# Editing a nanobody against a DUF424 family protein

The target is a DUF424 family protein from a Desulfurococcaceae archaeon.

Target sequence: MTSGRKIYVKIYNVEGEVLVAACDVELIGATLIDSTRRVKFYVDPLFFKGELRNPEELVEVLKKASGANLVGKNTVEIALSAGFIHEEAILLVDNVPIAFFTRA

Starting nanobody: QVQLVESGGGLVQPGRSLRLSCAASGYAFGGMERAWYRQAPGKQRELVASIQFIDVTNYADSVKGRFTISRDNGKNTVYLQMNSLKPEDTAVYYCNVFFGTYWGQGTQVTVSS

In silico complex, binder last:
Amino acid sequence: MTSGRKIYVKIYNVEGEVLVAACDVELIGATLIDSTRRVKFYVDPLFFKGELRNPEELVEVLKKASGANLVGKNTVEIALSAGFIHEEAILLVDNVPIAFFTRA
Amino acid sequence: QVQLVESGGGLVQPGRSLRLSCAASGYAFGGMERAWYRQAPGKQRELVASIQFIDVTNYADSVKGRFTISRDNGKNTVYLQMNSLKPEDTAVYYCNVFFGTYWGQGTQVTVSS
């Protein structure tokens, strides 16, 4: 259960489109390296360190999103359980679940 | 204010290569999807290639195997390597950020004999 966990949520209002950047708190500033995918991903605080939100608040924010970047087991599980992403679309980078969606 | 500046366009013969660059300022765009679109005369602007914040790429069918999108977040820049150019690739190429929200001025690519 992810109840009681906090997620960083940052909202970008980009000319009427809403991008949500959300990540597990402990991942801020981490560099994730996955040689299989040839990915080196910095969880940049400038992009991801927003306001702390609980799982229910994250779901409400995602309902309004035009797109989202989701980083971390807790963040991705919340979005998966709420139906925003498909299990097959979840990527593992350095054993960290990552997902994204857009509603174009 | 966000600025996107495309460069690298030009006139080339079929079969040749060009590399487009799109330098961005105003935000750190490493956390956002970056994309190249193109618009040929009399046609609608179409997606050419996109790259996600974790470097997952997507390509229009017409350019797969010939074009490669990449980026350098340290320079806040996205690139489009265009190989084996064809006359039908003639267009103004635009970069953007986050699915069409921020656009550059465009760079002309003309492929003709």

All structures and changes in binding described here come from computation, and none has been checked by experiment.

## The CDR2 and CDR3 contacts

The first design makes the nanobody edits I54→V/F98→L/Y102→H, and predicted binding is essentially unchanged. In CDR2, valine reaches target F41 and I98 just as isoleucine does. In CDR3, residue 98 leaves the target patch around L19, S66 and G67 for V14, while binder F99 moves in to cover much of it. H102 trades contact with target V14 for a hydrogen bond to E15. These exchanges may cancel out. The starting nanobody remains the parent, the best design so far and the base for the next edits.

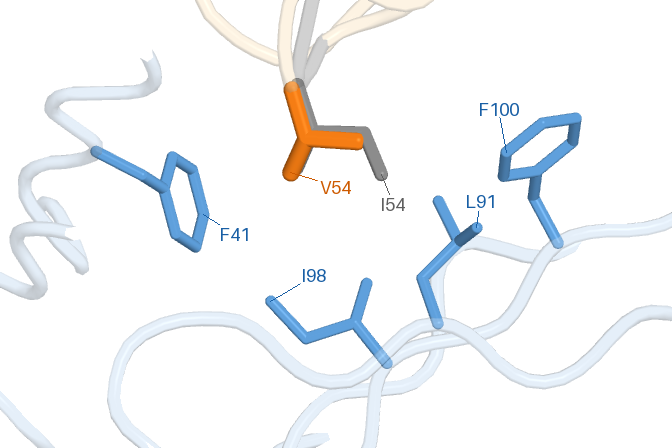
I54→V beside target F41, L91, I98 and F100, with the old side chain in gray, the new one in orange and target residues in blue. Here and below, any dashes link polar atoms that lie close in one sampled model; a bond that most other predictions lack is treated as absent in the text.

## CDR1 and CDR2 around target N69

With G31→N/F53→L/F99→N, predicted affinity falls sharply. The parent's G31, in CDR1, makes a backbone hydrogen bond to target N69, and its F53, in CDR2, nestles among target F41, F48, N69, V71, I98 and F100. Binder F99 has no stable partner. Leucine may fill that largely hydrophobic site less well than a ring, but the variant cannot be placed reliably, so the cause stays open.

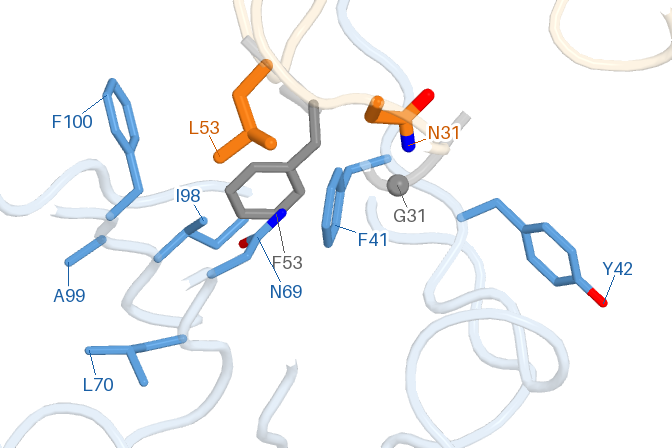
F53→L and G31→N with target F41, N69, I98 and F100.

G31→W/M32→Y also ranks far below the parent. The original M32 lies against target Y12, L19 and F47, right beside the hydrogen-bonding glycine. Two bulky rings bearing polar groups may be hard to fit here, though there is no dependable model of the complex to show it.

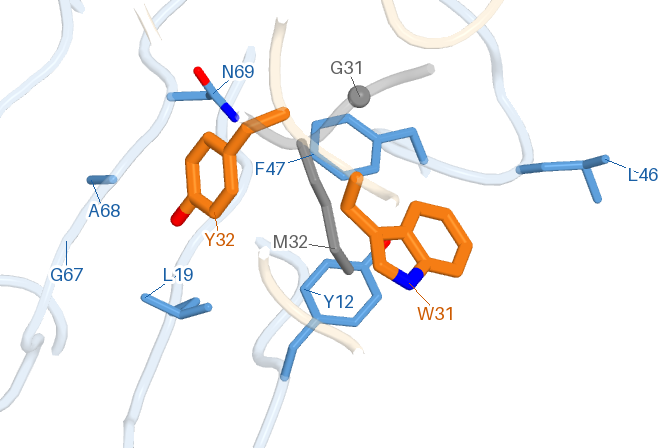
M32→Y and G31→W near target Y12, L19, F47 and N69.

Computed binding goes down steeply for E33→S/Q52→V/F53→T. In the parent, E33 only grazes target T102, Q52 rests on target F100, and F53 is extensively engaged. Putting a small, polar threonine in place of that ring is the obvious suspect, but the new binding mode is uncertain and the edits cannot be separated.

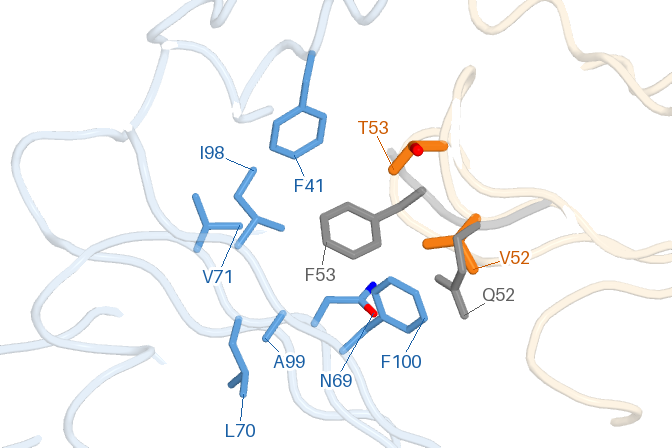
F53→T and Q52→V, laid onto the parent's pose, with target F41, N69, V71 and F100.

The G31→P/F53→Y/F99→Y design is predicted to bind much more weakly, so the starting nanobody is still the parent. Proline removes the backbone NH and restricts the loop where it meets target N69, while tyrosine at 53 brings a hydroxyl to a mostly nonpolar site. Either could hurt, and no trustworthy pose emerges to distinguish them.

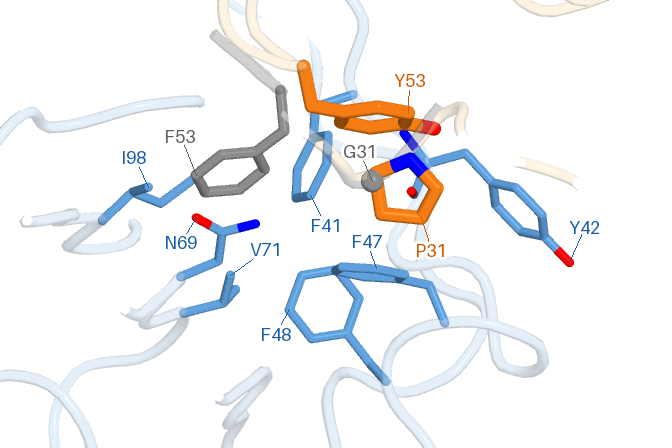
F53→Y and G31→P, superimposed on the parent's pose, with target F41, F47, F48 and N69.

G30→M/M32→F is predicted to bind more tightly and becomes the parent. Where G30 has no lasting contact, methionine reaches L46 and F47 on a target helix. F32 keeps the old contacts with target Y12, L19 and F47 and adds V20 and N69. Elsewhere, binder F29 picks up target V14 and binder F99 picks up target F100, while binder F98 lets go of target E17 and V18. Burying more hydrophobic surface under CDR1 plausibly explains the gain from the pair.

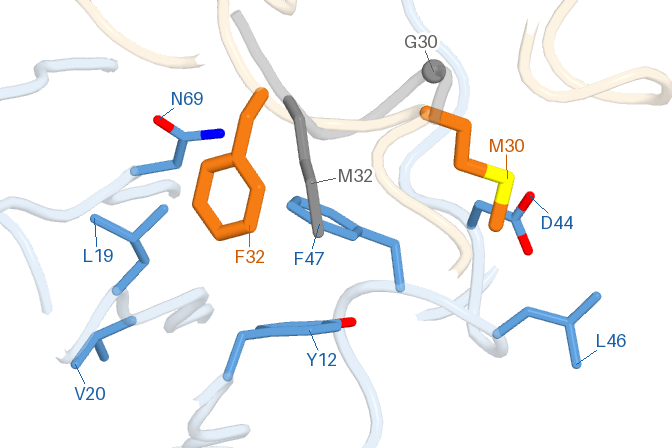
M32→F and G30→M among target Y12, L19, V20, L46 and F47.

## The CDR2 patch and the start of CDR1

Predicted affinity rises with A28→P/Q52→M/V56→W, and all three edits are carried forward. A28 only brushes the target, whereas proline sits against target Y12, L19 and F47. M52 keeps the contact with target F100. V56 hardly reaches target V39, but tryptophan spans target R37, L91 and V93 and hydrogen-bonds to D34, using both the indole's broad face and its NH.

The nanobody also shifts on the target. Its framework V2 gains a backbone hydrogen bond to target E15, and the backbone bond to target N69 now comes from binder M30 instead of G31. With so much moving, no single edit can take the credit.

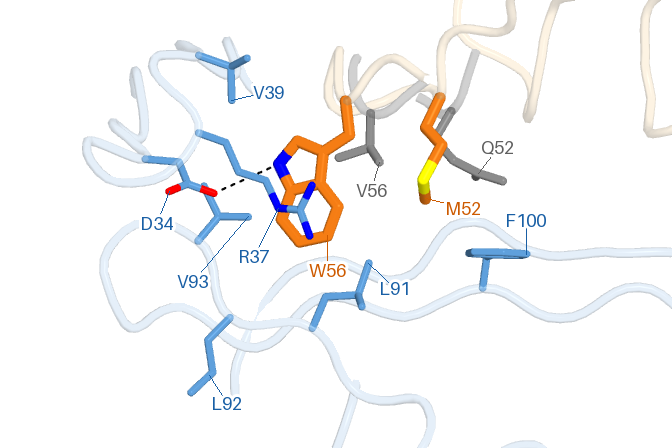
V56→W and Q52→M with target D34, R37, L91, V93 and F100.

For P28→R/F53→I/I54→L, predicted binding is greatly reduced. A long, charged arginine replaces the proline facing target Y12, L19 and F47, and both CDR2 side chains that meet target F41 and I98 change shape. Hydrophobicity alone may not be enough at 53, although the variant's placement is too uncertain to test that idea.

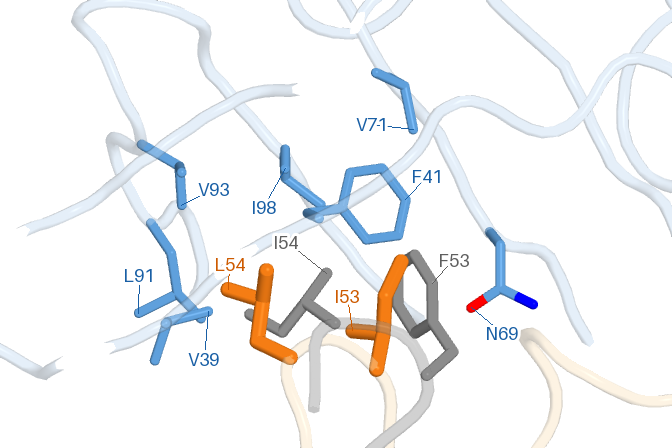
F53→I and I54→L beside target F41, N69, L91 and I98.

Y27→F/F53→Q ranks far lower than the parent. Binder residue 27 touches target V14 and L19 with or without its hydroxyl. Glutamine at 53, however, only skims target F41, N69 and F100 and no longer reaches I98. That points toward the lost ring, though binder F29 also comes away from target D44, L46 and F47, so the cost may be spread over both loops.

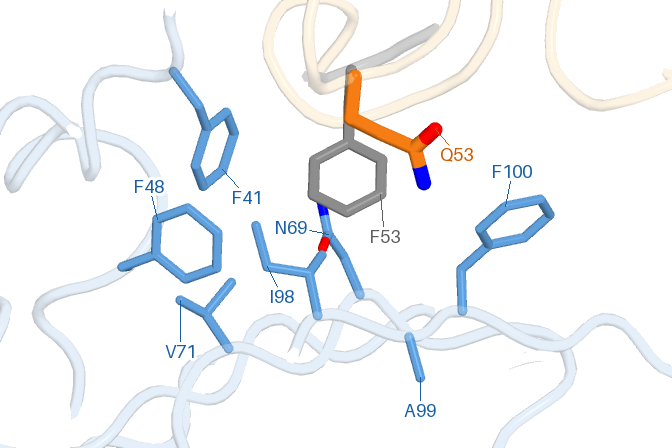
F53→Q with target F41, N69, I98 and F100.

## CDR1 between the target helix and strands

Y27→K/M30→I sends computed binding down a long way. Lysine gives up the tyrosine's hydrophobic contacts with target V14 and L19 and only just reaches N13. Isoleucine at 30 holds on to target F47 but loses F41 and the backbone bond to N69. A shorter, β-branched side chain probably cannot match methionine's reach. Binder V2 loses its hold on target E15 as well.

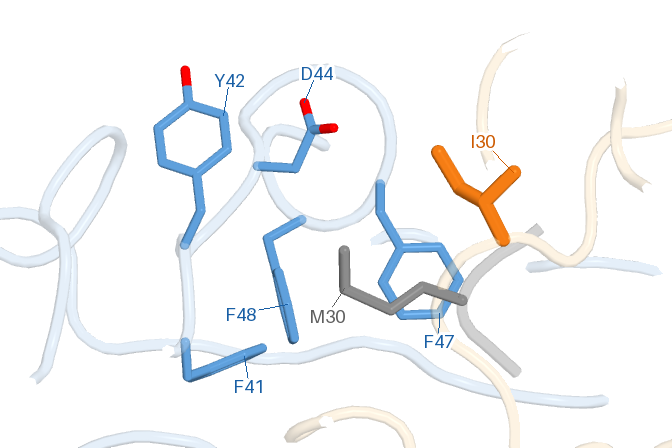
M30→I next to target F41, D44, F47 and F48.

The F29→Y/F98→V design is predicted to bind more weakly. Tyrosine at 29 forms a hydrogen bond to target D44 and stays on L46, but it loses F47. In CDR3, valine keeps neither of the phenylalanine's contacts with target L19 and T102. The new hydrogen bond apparently does not pay for the nonpolar contact given up.

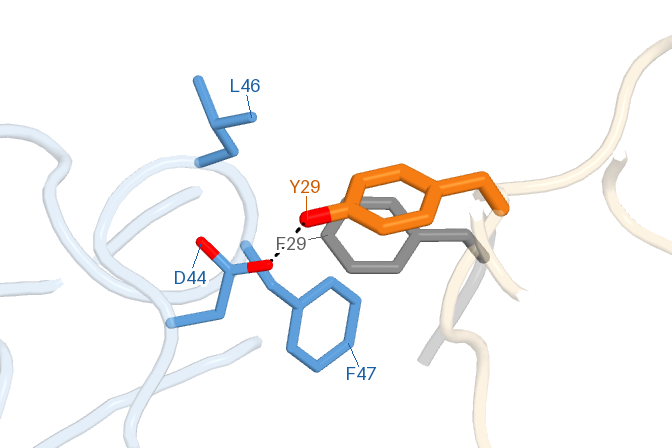
F29→Y against target D44, L46 and F47.

Predicted affinity falls with P28→S/M30→S/G31→L. S28 retains only a faint touch on target F47, and S30 keeps F47 but loses F41 and the N69 bond. Leucine at 31 takes over that backbone bond and reaches target Y12, F47 and F48, far beyond what glycine does. There seems to be room for a side chain at 31, but any benefit may be outweighed by the two small, polar replacements.

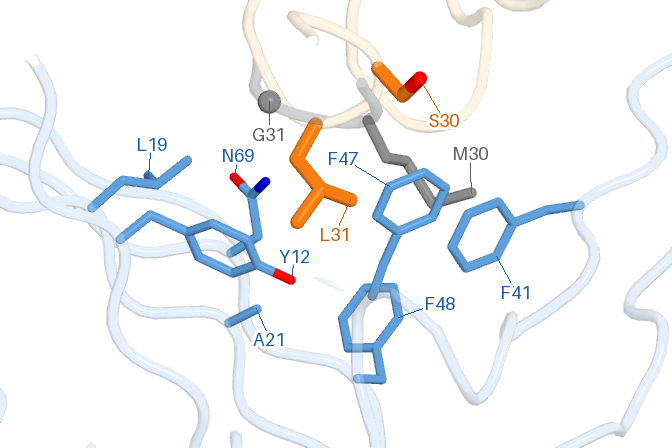
G31→L and M30→S with target Y12, F41, F47, F48 and N69.

With G31→F/T101→R, predicted binding is greatly improved, and this design becomes the parent. Where glycine scarcely meets the target, the phenyl ring settles among target Y12, L19, V20, A21, F47 and N69. Neighbouring binder F32 gains a backbone hydrogen bond to target N69. In CDR3, the previously unengaged position 101 now forms a salt bridge with target E17 and a hydrogen bond to the backbone of target R103. Filling a hydrophobic hollow and pairing a charge could both help, and their shares are unknown.

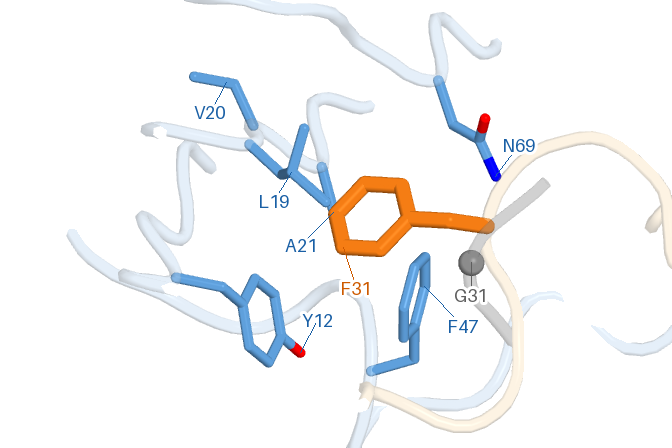
G31→F among target Y12, L19, V20, A21, F47 and N69.

P28→S/F32→Y/R101→Y ranks far below this new parent. The edits remove the proline lying on target Y12 and V14 and the charge paired with target E17. They also add a hydroxyl to the ring that sits among target L19, G67, A68, F100 and T102. Each is a plausible cost, but the prediction does not settle on a complex from which to read new contacts.

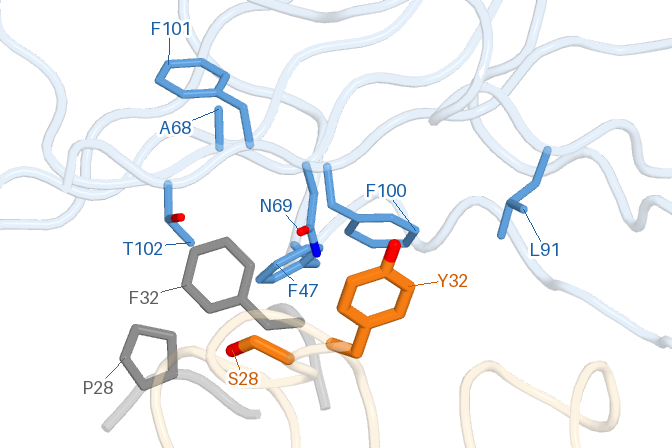
F32→Y and P28→S with target F47, A68, N69, F100 and T102.

Computed binding drops heavily with F29→V/F31→V. V29 has no consistent contact where phenylalanine covers target D44, L46 and F47, and V31 keeps only target L19. Valine is hydrophobic but seems too short for these sites. The effect extends into CDR2, where binder W56 loses its hydrogen bond to target D34.

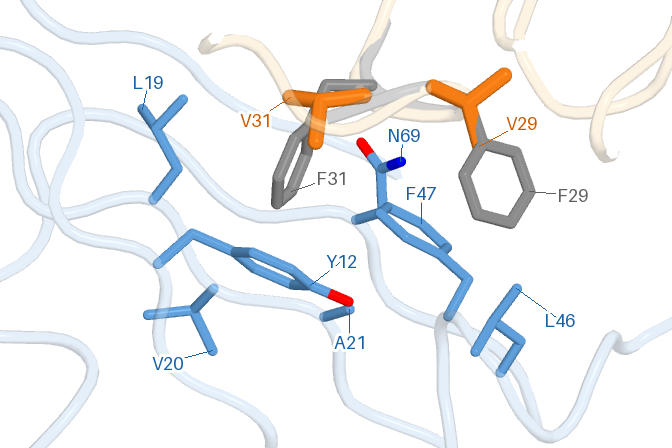
F31→V and F29→V near target Y12, L19, L46 and F47.

M30→V/M52→I is likewise predicted to bind much more weakly. V30 keeps target F47 and the N69 backbone bond but misses F41, while I52 keeps target F100 but misses L91. Binder F29 also lifts off the target helix. Both edits exchange a long, flexible chain for a β-branched one, which may cost reach and disturb neighbouring residues.

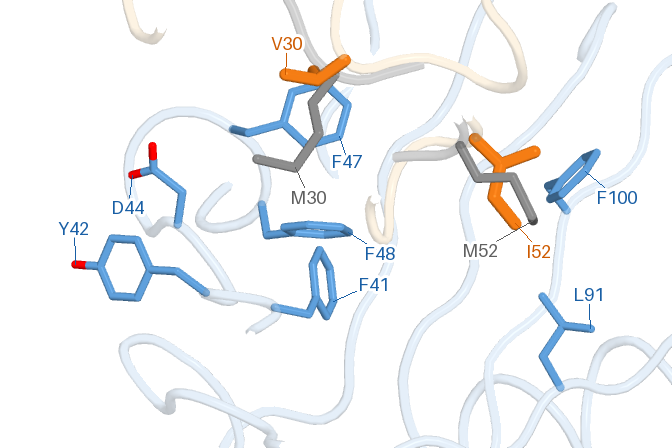
M30→V and M52→I with target F41, F47, L91 and F100.

For F31→Y/R101→F, predicted affinity falls a long way. Tyrosine leaves the hollow lined by target Y12, L19, V20 and A21 and lies instead against F41, D44 and F47, hydrogen-bonding to D44. This suggests that its hydroxyl is poorly tolerated in the original site. Phenylalanine at 101 touches target E17 and S66 but cannot replace arginine's salt bridge or its bond to target R103.

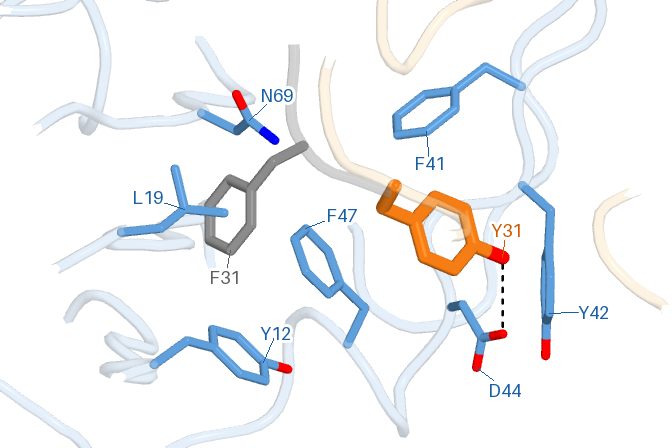
F31→Y with target Y12, L19, F41, D44 and F47.

## The flanks near target E15 and R37

F29→I/Y102→R ranks much lower than the parent. Isoleucine, like valine, fails to hold target D44, L46 and F47. Arginine at 102 forms a salt bridge with target E15, at the price of the tyrosine's packing against V14 and E15. Whatever the new charge pair contributes, it does not rescue a design that has lost both rings.

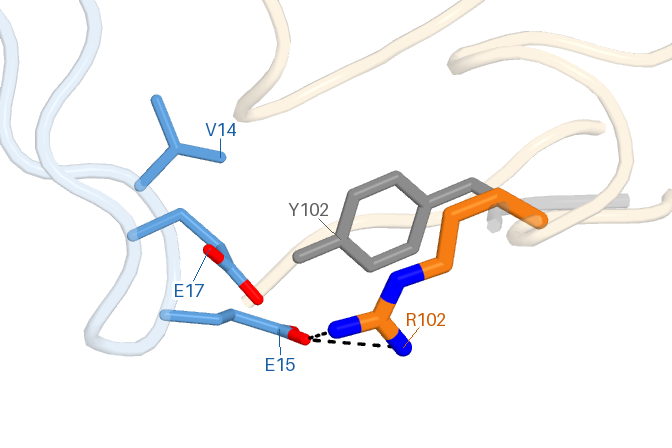
Y102→R beside target V14, E15 and E17.

I54→T/W56→I leaves predicted binding about where it is, and the parent is kept. T54 stays on target I98 and exchanges F41 for L91. I56 loses target V93 and the D34 hydrogen bond, but keeps R37 and L91 and adds V39. This end of CDR2 appears able to find alternative contacts with smaller side chains.

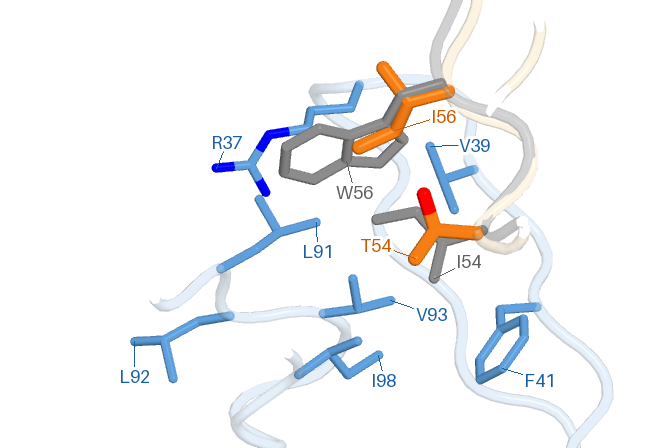
W56→I and I54→T with target R37, V39, F41, L91 and I98.

## The whole interface

The best design overall carries A28→P/G30→M/G31→F/M32→F/Q52→M/V56→W/T101→R. It is predicted to bind far more tightly than the starting nanobody, and its interface is modelled with confidence.

Final sequence: QVQLVESGGGLVQPGRSLRLSCAASGYPFMFFERAWYRQAPGKQRELVASIMFIDWTNYADSVKGRFTISRDNGKNTVYLQMNSLKPEDTAVYYCNVFFGRYWGQGTQVTVSS

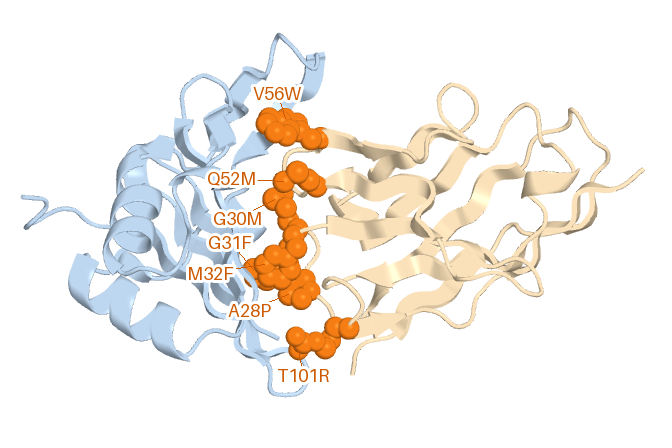
The final complex, with the target in pale blue, the nanobody in pale orange and side chains that differ from the start as orange spheres.

The predictions favor a run of large hydrophobic side chains in CDR1. Binder F29 covers target L46 and F47, M30 stretches to target F41, F31 fills the hollow by target Y12 and L19, and F32 bridges target L19 and F100. Backbone hydrogen bonds from binder 30 and 32 tie this loop to target N69, and P28 adds contact with target Y12 and V14.

In CDR2, they favor phenylalanine at 53, against target F41, I98 and F100, with a flexible methionine at 52. Every design that replaces F53 ranks far lower, although each carries other edits too. Binder 54 and 56 are more forgiving. In CDR3, the favored arrangement pairs arginine at 101 with target E17 and keeps rings at 98 and 102, though those two tolerate a joint change in the starting nanobody.

The computed results argue against short or β-branched replacements at binder 29 to 31, against tyrosine in place of phenylalanine at 29, 31, 32 or 53, and against giving up broad hydrophobic contact in CDR1 for an isolated hydrogen bond or salt bridge.